# Notes on an Antibody Fv Against a STAS-like Domain

The target is a STAS-like domain-containing protein from Limosilactobacillus; the sequence shown may be one domain of it.

Target sequence: MKKIIVKDLIKSDSATSPEKAEPLYNALVESVNNEEKVSVDFSNLVTITTAFFNSSIGKLYSTYSADTLNKFIKLDGKTLTTLQFDKLKLVMQNAKSKLSENDIQEEID

Starting antibody, heavy chain (HC) and light chain (LC), each numbered sequentially: VH: EVQLEESGGGLVTPGGSLRLSCAASGYFMNLYDLSWVRQTPEKRLEWVAFINFDGEEKSYPDTVKGRFTISRDDAKNTLYLQMSSLQSEDTAMYYCTREDLYLIDYWGRGTTLTVSS VL: QAVVTQESALTTSPGETVTLTCRSSTGAVTDSNYANWVQEKPDHLFTGLIGATNRRAAGVPVRFSGSLIGGKAALTITGAQTEDEAIYFCALLLSGQWVFGGGTKLTVL

Folding the sequences together gives this model.
């Protein structure tokens, strides 16, 4: 299983912006499209924001189902602090909710 | 949408073995803890197994410890309960459940296990 | 040998406020017991309502709220509706194990 170390990929211990999230998002999209299993290691990050999680991982819901993501992506939650893990869960729940709201609006319009 | 669907229930004689499966869909499975809960014919709910999000912590009540094994395969979107040395007291409807930090939010529709001579 | 006790049955009317309680044989219920409330409707339809004393699950109507009252966990339905007629189970985390109460049959007349 391929391993992505986020600190190494973004060349920073501060995972704070959508711009910093882009390398992770692109690597995950590549792995899913190639049907390659990947794990994401969040070790040694000083700061991780909801903006980073949303633009790297939450954004994947715009293209893939949760079932597809489960086949290929392991988010290594044990490499996150409890607070960081809770942020990730909240982002993934909200990303799912936003997609559902968009679908409802399109049907109404 | 989040869905949990149990399967593998049936009729087993005492001392027998059976594996239950729970197909999960609609959520990113490796972020959540999972459990098995059963409802007895007397309508009592009993927790029977827990596995945390990364699969490294498992726990069971004394009534099933050593006989039941919970496992997860997130890549296959599946939770398992391997049961052995089954007794009549294990007769119940078995539900898989999702936990989000001490909130048991989603339940499947259940699969029935009957242990009878 | 912990026992979790609930009222066996309660009756209310549409628009009324009703409170269900959940008591532990081991002592007062606190936030460390992470009280959960689960609704069962016909054909074995279980829905998680509340966890961690007062956290509402996604999609659960705001008329459902959780609290601690007088050393018991409480589920309050503010403005009960006819569709709230169901069996309500509580669960408490006691010594690392979920222990369920016997359920309260709520009738809405």

Every structure and every outcome below is computed, not measured, so real binding effects could turn out differently in an experiment.

## CDR-H1 and CDR-H2 at the nonpolar surface

The first mutant combines two changes, HC L31F and HC F53P. In the starting design, HC Leu31 in CDR-H1 packs against target Leu75, Phe85, Leu88 and Met92, while HC Phe53 in CDR-H2 covers target Gly77, Lys78 and Phe85. The pair is strongly disfavored by the calculation, and the starting design remains the best design so far. The model no longer places the antibody reliably, so there are no new contacts to read. Proline is smaller than phenylalanine and has no aromatic ring, which may matter here, but the two changes cannot be separated.

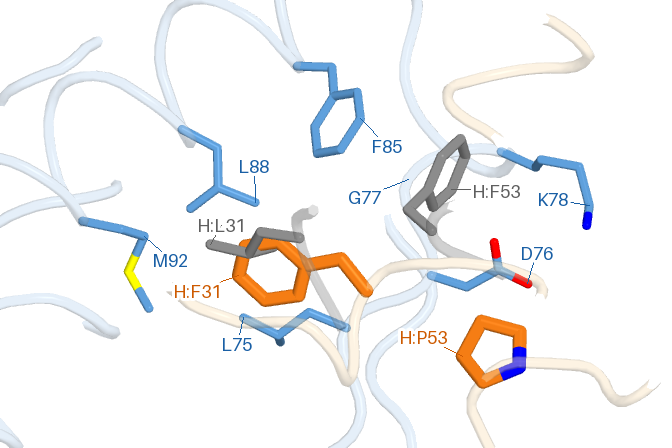
HC L31F and HC F53P near target Leu75, Phe85, Leu88 and Met92, with the old side chains gray, the new ones orange and the target's residues blue. Each close-up shows one of several predicted models, with close polar atoms joined by dashes; the text follows the consensus of the predictions, so the two can differ.

The next mutant makes a single change at the same CDR-H2 position, HC F53L, again replacing the phenylalanine that rests on target Gly77, Lys78 and Phe85. This too is strongly disfavored by the calculation, and the change is dropped. Once more the predicted placement is unreliable. Leucine is nonpolar but smaller and not aromatic, so the likely inference is that it covers this surface less well.

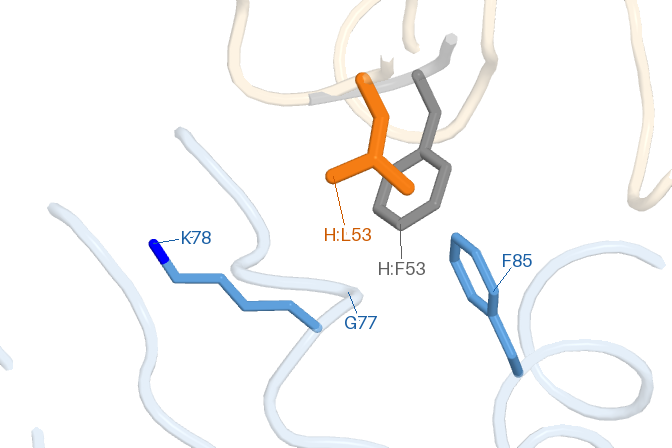
HC F53L beside target Gly77, Lys78 and Phe85.

## Acidic residues in CDR-H2 and CDR-H3

Now two acidic positions change together: HC D54E in CDR-H2 and HC D100N in CDR-H3. HC Asp54 makes only slight contact with target Lys78. HC Asp100 does more, forming a salt bridge with target Lys89 and a hydrogen bond with target Gln93. The calculation strongly disfavors the mutant, and the best design so far is unchanged. No dependable arrangement emerges. Asparagine is neutral and cannot form the salt bridge to the lysine, which is a plausible cause, though the change at HC 54 may contribute.

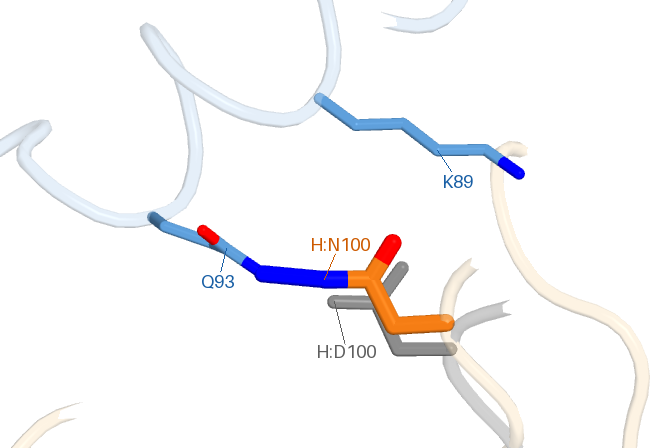
HC D100N near target Lys89 and Gln93.

## Position 28 of CDR-H1

HC Phe28 sits in CDR-H1 against target Leu69, Asn70, Ile73, Leu75 and Met92. The change is HC F28W, a larger aromatic side chain. It is disfavored by the calculation, plainly rather than drastically, and is not carried forward. Yet HC Trp28 keeps all five contacts, adds target Ile57 and hydrogen-bonds to the backbone of target Ile73. The contact list does not explain the loss; the extra bulk may carry a cost that it does not show.

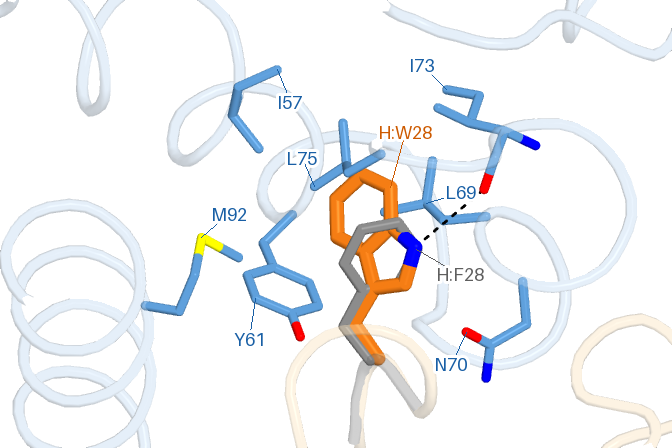
HC F28W among target Ile57, Leu69, Asn70, Ile73, Leu75 and Met92.

At the same position, HC F28Y keeps an aromatic ring of similar size and adds a hydroxyl group. The old phenylalanine makes the same five contacts as before. This change is strongly favored by the calculation, and the mutant becomes the best design so far.

The antibody shifts on the target. HC Tyr28 now packs against target Tyr61, Met92 and Lys96 and hydrogen-bonds to the backbone of Met92. HC Asp33 gains a salt bridge with target Lys78, HC Asn30 packs on target Asn70, and HC Tyr32 packs on target Phe85. In exchange, the backbone hydrogen bonds from HC Tyr27 and HC Met29 to target Asn70 disappear, as does the contact between HC Leu31 and target Leu88. A reasonable inference is that tyrosine suits this mixed surface because it offers both a ring and a polar group.

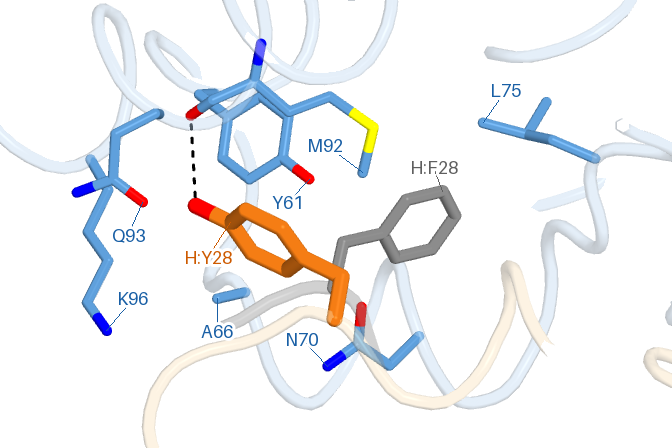
HC F28Y near target Tyr61, Asn70, Met92 and Lys96.

HC Y28H then tests a smaller aromatic side chain that is also polar, in place of the tyrosine touching target Tyr61, Met92 and Lys96. The calculation neither favors nor disfavors it, so HC Tyr28 stays. HC His28 packs on target Tyr61 and Met92 and hydrogen-bonds to Tyr61, but no longer reaches Lys96. Histidine also pairs an aromatic ring with polar atoms, which may be why so little changes.

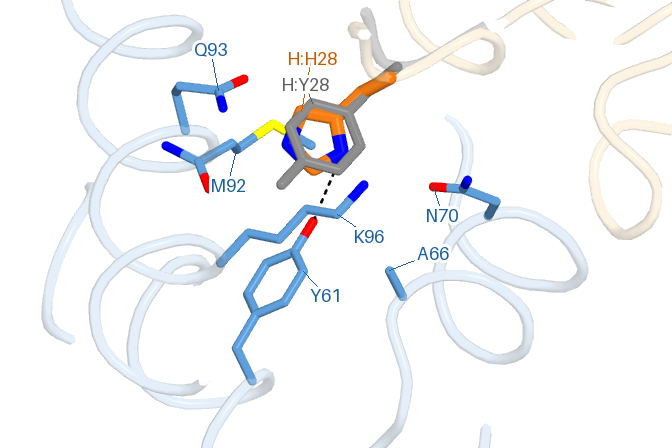
HC Y28H near target Tyr61, Met92 and Lys96.

## CDR-H3 beside CDR-H2

HC Leu101 in CDR-H3 packs on target Gly77, Lys78 and Phe85. The change HC L101T shortens the side chain and makes it more polar. It is disfavored by the calculation, and HC Leu101 is retained. HC Thr101 touches only target Lys78, and HC Tyr32 loses its packing on target Phe85. Threonine probably offers too little nonpolar surface to replace leucine.

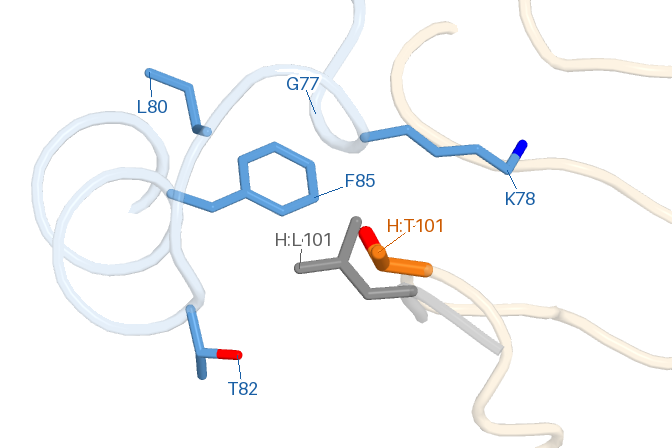
HC L101T near target Gly77, Lys78 and Phe85.

Another mutant pairs HC F53L with HC L101E. In the current arrangement HC Phe53 packs on target Lys74, Leu75 and Asp76, and HC Leu101 has the contacts just described. The pair is strongly disfavored by the calculation, so neither change is kept. The antibody moves: HC Leu53 packs on target Phe85, while HC Glu101 forms a salt bridge with target Lys89 but lies close to target Asp86, which has the same charge. HC Tyr28 loses target Tyr61 and its hydrogen bond to the Met92 backbone. Putting a negative charge near Asp86 probably does not help, but the result belongs to both changes.

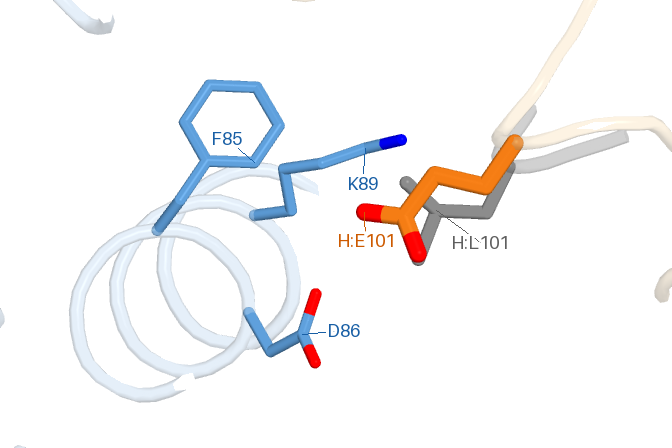
HC L101E near target Phe85, Asp86 and Lys89, with the old antibody laid onto the new pose.

## CDR-H1 and CDR-H2 revisited

HC Y28F removes the hydroxyl group from CDR-H1, and HC E56H comes with it in CDR-H2, where HC Glu56 packs on target Met1. HC Tyr28 still holds target Tyr61, Met92 and Lys96. The calculation strongly disfavors this mutant, and the best design so far stands. HC Phe28 returns to target Leu69, Asn70, Ile73, Leu75 and Met92, the contacts it has in the starting design. HC His56 makes only slight contact with target Lys78, and the salt bridge from HC Asp33 to that lysine is lost. Phenylalanine cannot supply tyrosine's polar contact, a likely factor, although the share due to HC E56H is unknown.

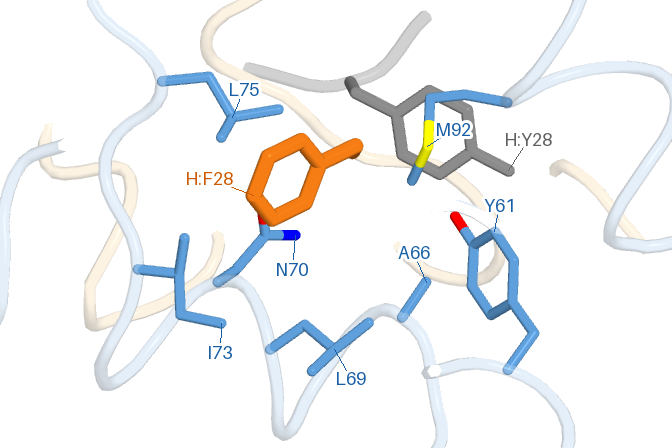
HC Y28F near target Tyr61, Asn70, Ile73 and Met92.

HC F53Y, made alone, keeps the ring in CDR-H2 but adds a hydroxyl group. The phenylalanine it replaces packs on target Lys74, Leu75 and Asp76. Again the change is strongly disfavored by the calculation, and it is set aside. HC Tyr53 packs on target Gly77 and Phe85 in a shifted pose, and HC Tyr28 loses both target Tyr61 and its bond to the Met92 backbone. The added polarity may be unwelcome at HC 53.

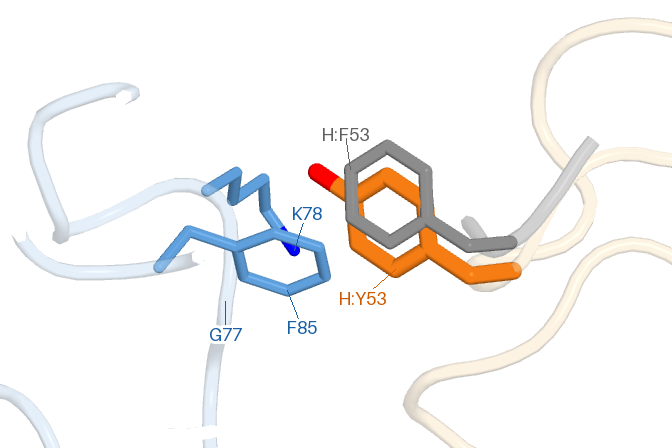
HC F53Y near target Gly77, Lys78 and Phe85, with the old antibody laid onto the new pose.

## Where CDR-H1 meets CDR-H3

Two changes arrive together: HC Y32F in CDR-H1 and HC L101P in CDR-H3. HC Tyr32 packs on target Phe85, and HC Leu101 on target Gly77, Lys78 and Phe85. The mutant is favored by the calculation and becomes the best design so far. HC Phe32 keeps target Phe85 and adds Lys89, while HC Pro101 preserves all three of leucine's contacts. HC Asn30 also gains a backbone-to-backbone hydrogen bond with target Leu75. Both new side chains are nonpolar, which may suit this area, but the gain cannot be divided between them.

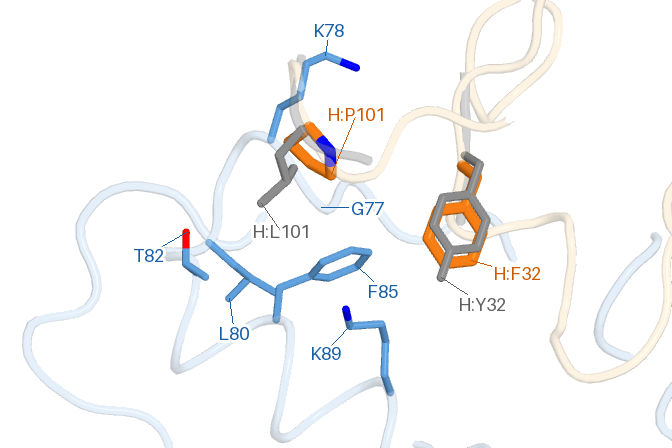
HC Y32F and HC L101P near target Gly77, Lys78, Phe85 and Lys89.

HC L34K changes a CDR-H1 residue that has no steady contact with the target. It is favored by the calculation, and the lysine is carried forward. HC Lys34 has no steady target contact either, so the contacts leave the gain unexplained.

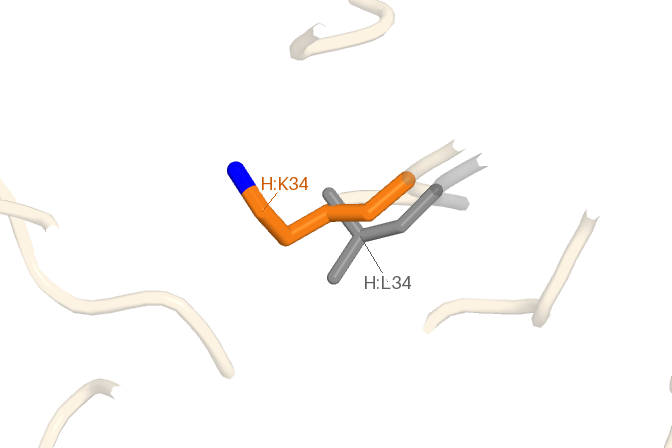
HC L34K, with no target residue close enough to be drawn.

## The acidic edge of CDR-H2

HC D54E now appears by itself. In the best design so far, HC Asp54 packs on target Met1 and Lys74. Lengthening it by one carbon is strongly disfavored by the calculation, and HC Asp54 stays. HC Glu54 keeps both contacts and even gains packing and a hydrogen bond with target Ser39. Elsewhere, however, HC Tyr28 loses target Asn70, HC Leu31 loses Leu88 and HC Phe32 loses Lys89. As the charge is unchanged, the extra length is the likelier problem.

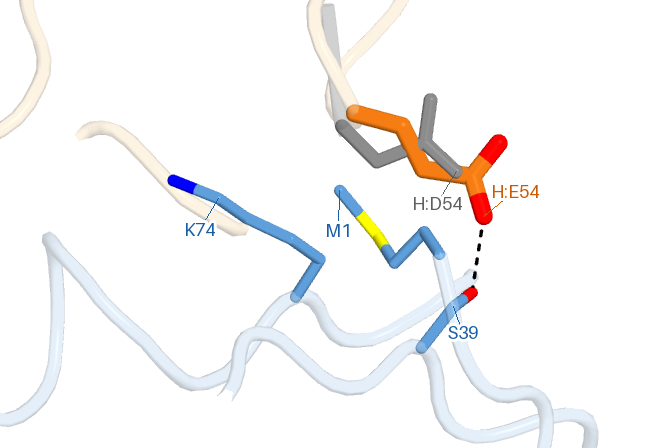
HC D54E near target Met1, Ser39 and Lys74.

## Neighbors 29 and 30 in CDR-H1

HC M29F and HC N30G are made together. HC Met29 has no steady target contact, but HC Asn30 packs on target Asn70 and Lys74, hydrogen-bonds to the backbone of Ile73 and shares a backbone-to-backbone bond with Leu75. The pair is strongly disfavored by the calculation, and both changes are discarded. HC Phe29 still finds no steady contact, and HC Gly30 has only a faint one with target Leu75. Glycine has no side chain to replace asparagine's contacts, a probable contributor, but HC M29F is not isolated.

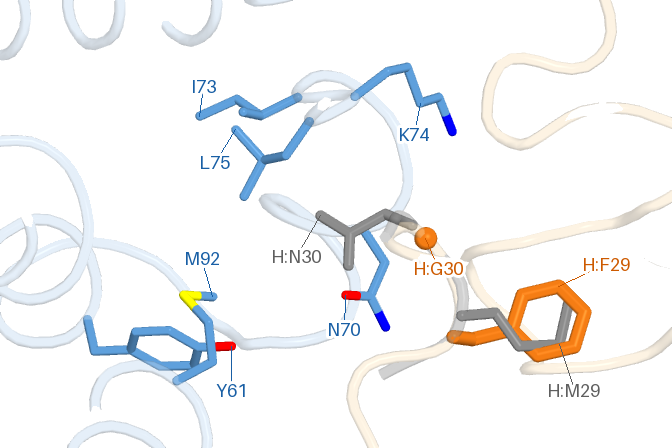
HC M29F and HC N30G near target Asn70, Ile73, Lys74 and Leu75.

## The tip of CDR-H3

HC P101K puts a long, positively charged side chain where proline packs on target Gly77, Lys78 and Phe85. It is strongly disfavored by the calculation, leaving HC Pro101 in place. HC Lys101 forms a salt bridge with target Asp86, but the three packing contacts vanish, the pose shifts and HC Tyr28 loses target Tyr61 and Ala66. The new charge pair apparently does not repay the lost nonpolar packing.

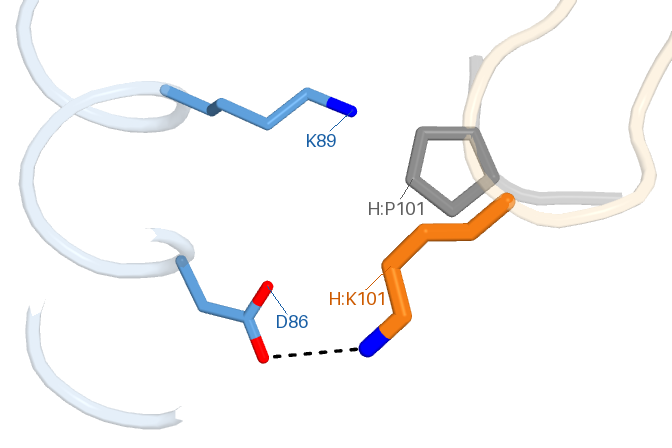
HC P101K near target Asp86 and Lys89, with the old antibody laid onto the new pose.

Next door, HC Tyr102 packs on target Lys78. HC Y102Q swaps its ring for a smaller polar side chain. The calculation strongly disfavors this, and the tyrosine remains. HC Gln102 has no steady target contact, so losing the aromatic surface over the lysine is a likely reason.

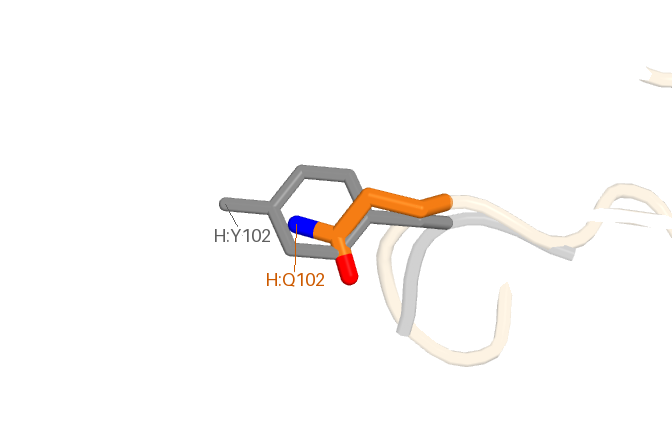
HC Y102Q, with the old antibody laid onto the new pose and no target residue close enough to be drawn.

HC Y102R replaces the same tyrosine, and the same contact with target Lys78, with a long, positively charged side chain. It too is strongly disfavored by the calculation and is not adopted. HC Arg102 makes no steady contact, the pose shifts, and HC Tyr28 moves off target Tyr61 and Ala66. Arginine has length but no aromatic ring, which fits the same inference.

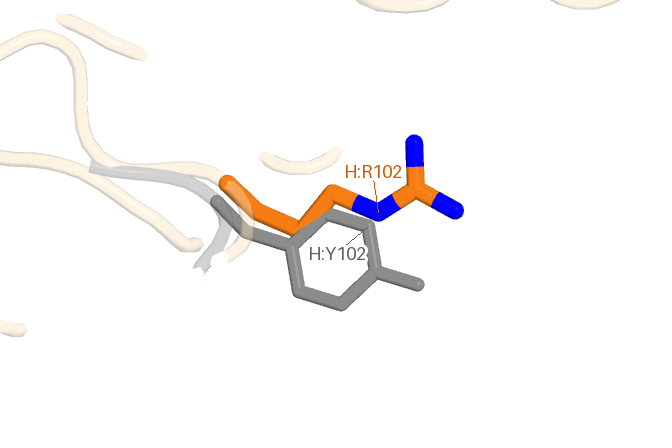
HC Y102R, with the old antibody laid onto the new pose and no target residue close enough to be drawn.

## The assembled interface

The overall best design carries HC F28Y, Y32F, L34K and L101P, and is strongly favored by the calculation over the starting antibody.

Final antibody: VH: EVQLEESGGGLVTPGGSLRLSCAASGYYMNLFDKSWVRQTPEKRLEWVAFINFDGEEKSYPDTVKGRFTISRDDAKNTLYLQMSSLQSEDTAMYYCTREDPYLIDYWGRGTTLTVSS VL: QAVVTQESALTTSPGETVTLTCRSSTGAVTDSNYANWVQEKPDHLFTGLIGATNRRAAGVPVRFSGSLIGGKAALTITGAQTEDEAIYFCALLLSGQWVFGGGTKLTVL

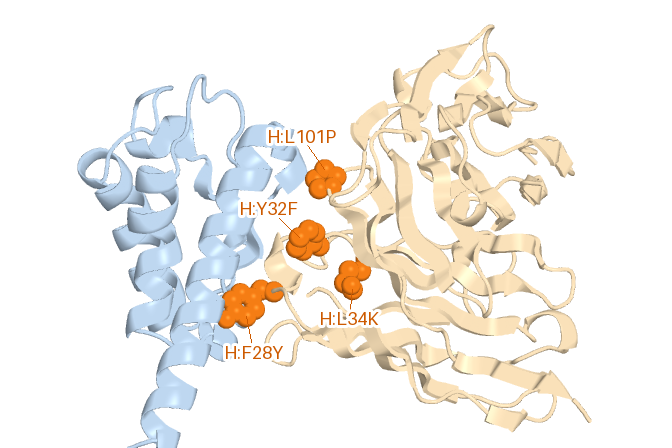
The whole final complex, with the target pale blue, the antibody pale orange and the side chains that differ from the start shown as orange spheres.

## What this target wants from a binder

The predictions favor a heavy-chain interface that mixes aromatic, nonpolar and acidic side chains. At HC 28, they favor tyrosine, with histidine about equal; phenylalanine and tryptophan fare worse, although tryptophan is tried only in the starting arrangement. At HC 53, they favor phenylalanine over leucine or tyrosine, and proline fails only in a pair.

HC 101 favors compact nonpolar residues. Leucine and proline both serve, whereas threonine and lysine lose packing, and glutamate does poorly alongside another change. HC 102 favors tyrosine on target Lys78 over glutamine or arginine.

Among acidic residues, HC Asp54 is preferred to the longer glutamate. HC Asp33 and HC Asp100 form salt bridges with target Lys78 and Lys89; the first is never varied, and the second only in a pair. HC Asn30 and HC Leu31 look useful from their contacts, but they too are changed only in pairs. Phenylalanine at HC 32 is promising with the same caveat, and lysine at HC 34 helps for reasons the contacts do not show.

The changes to avoid are those that trade nonpolar packing at HC 101 for charge, or remove the rings at HC 53 and 102. A new hydrogen bond or salt bridge is not enough if the rest of the interface loosens.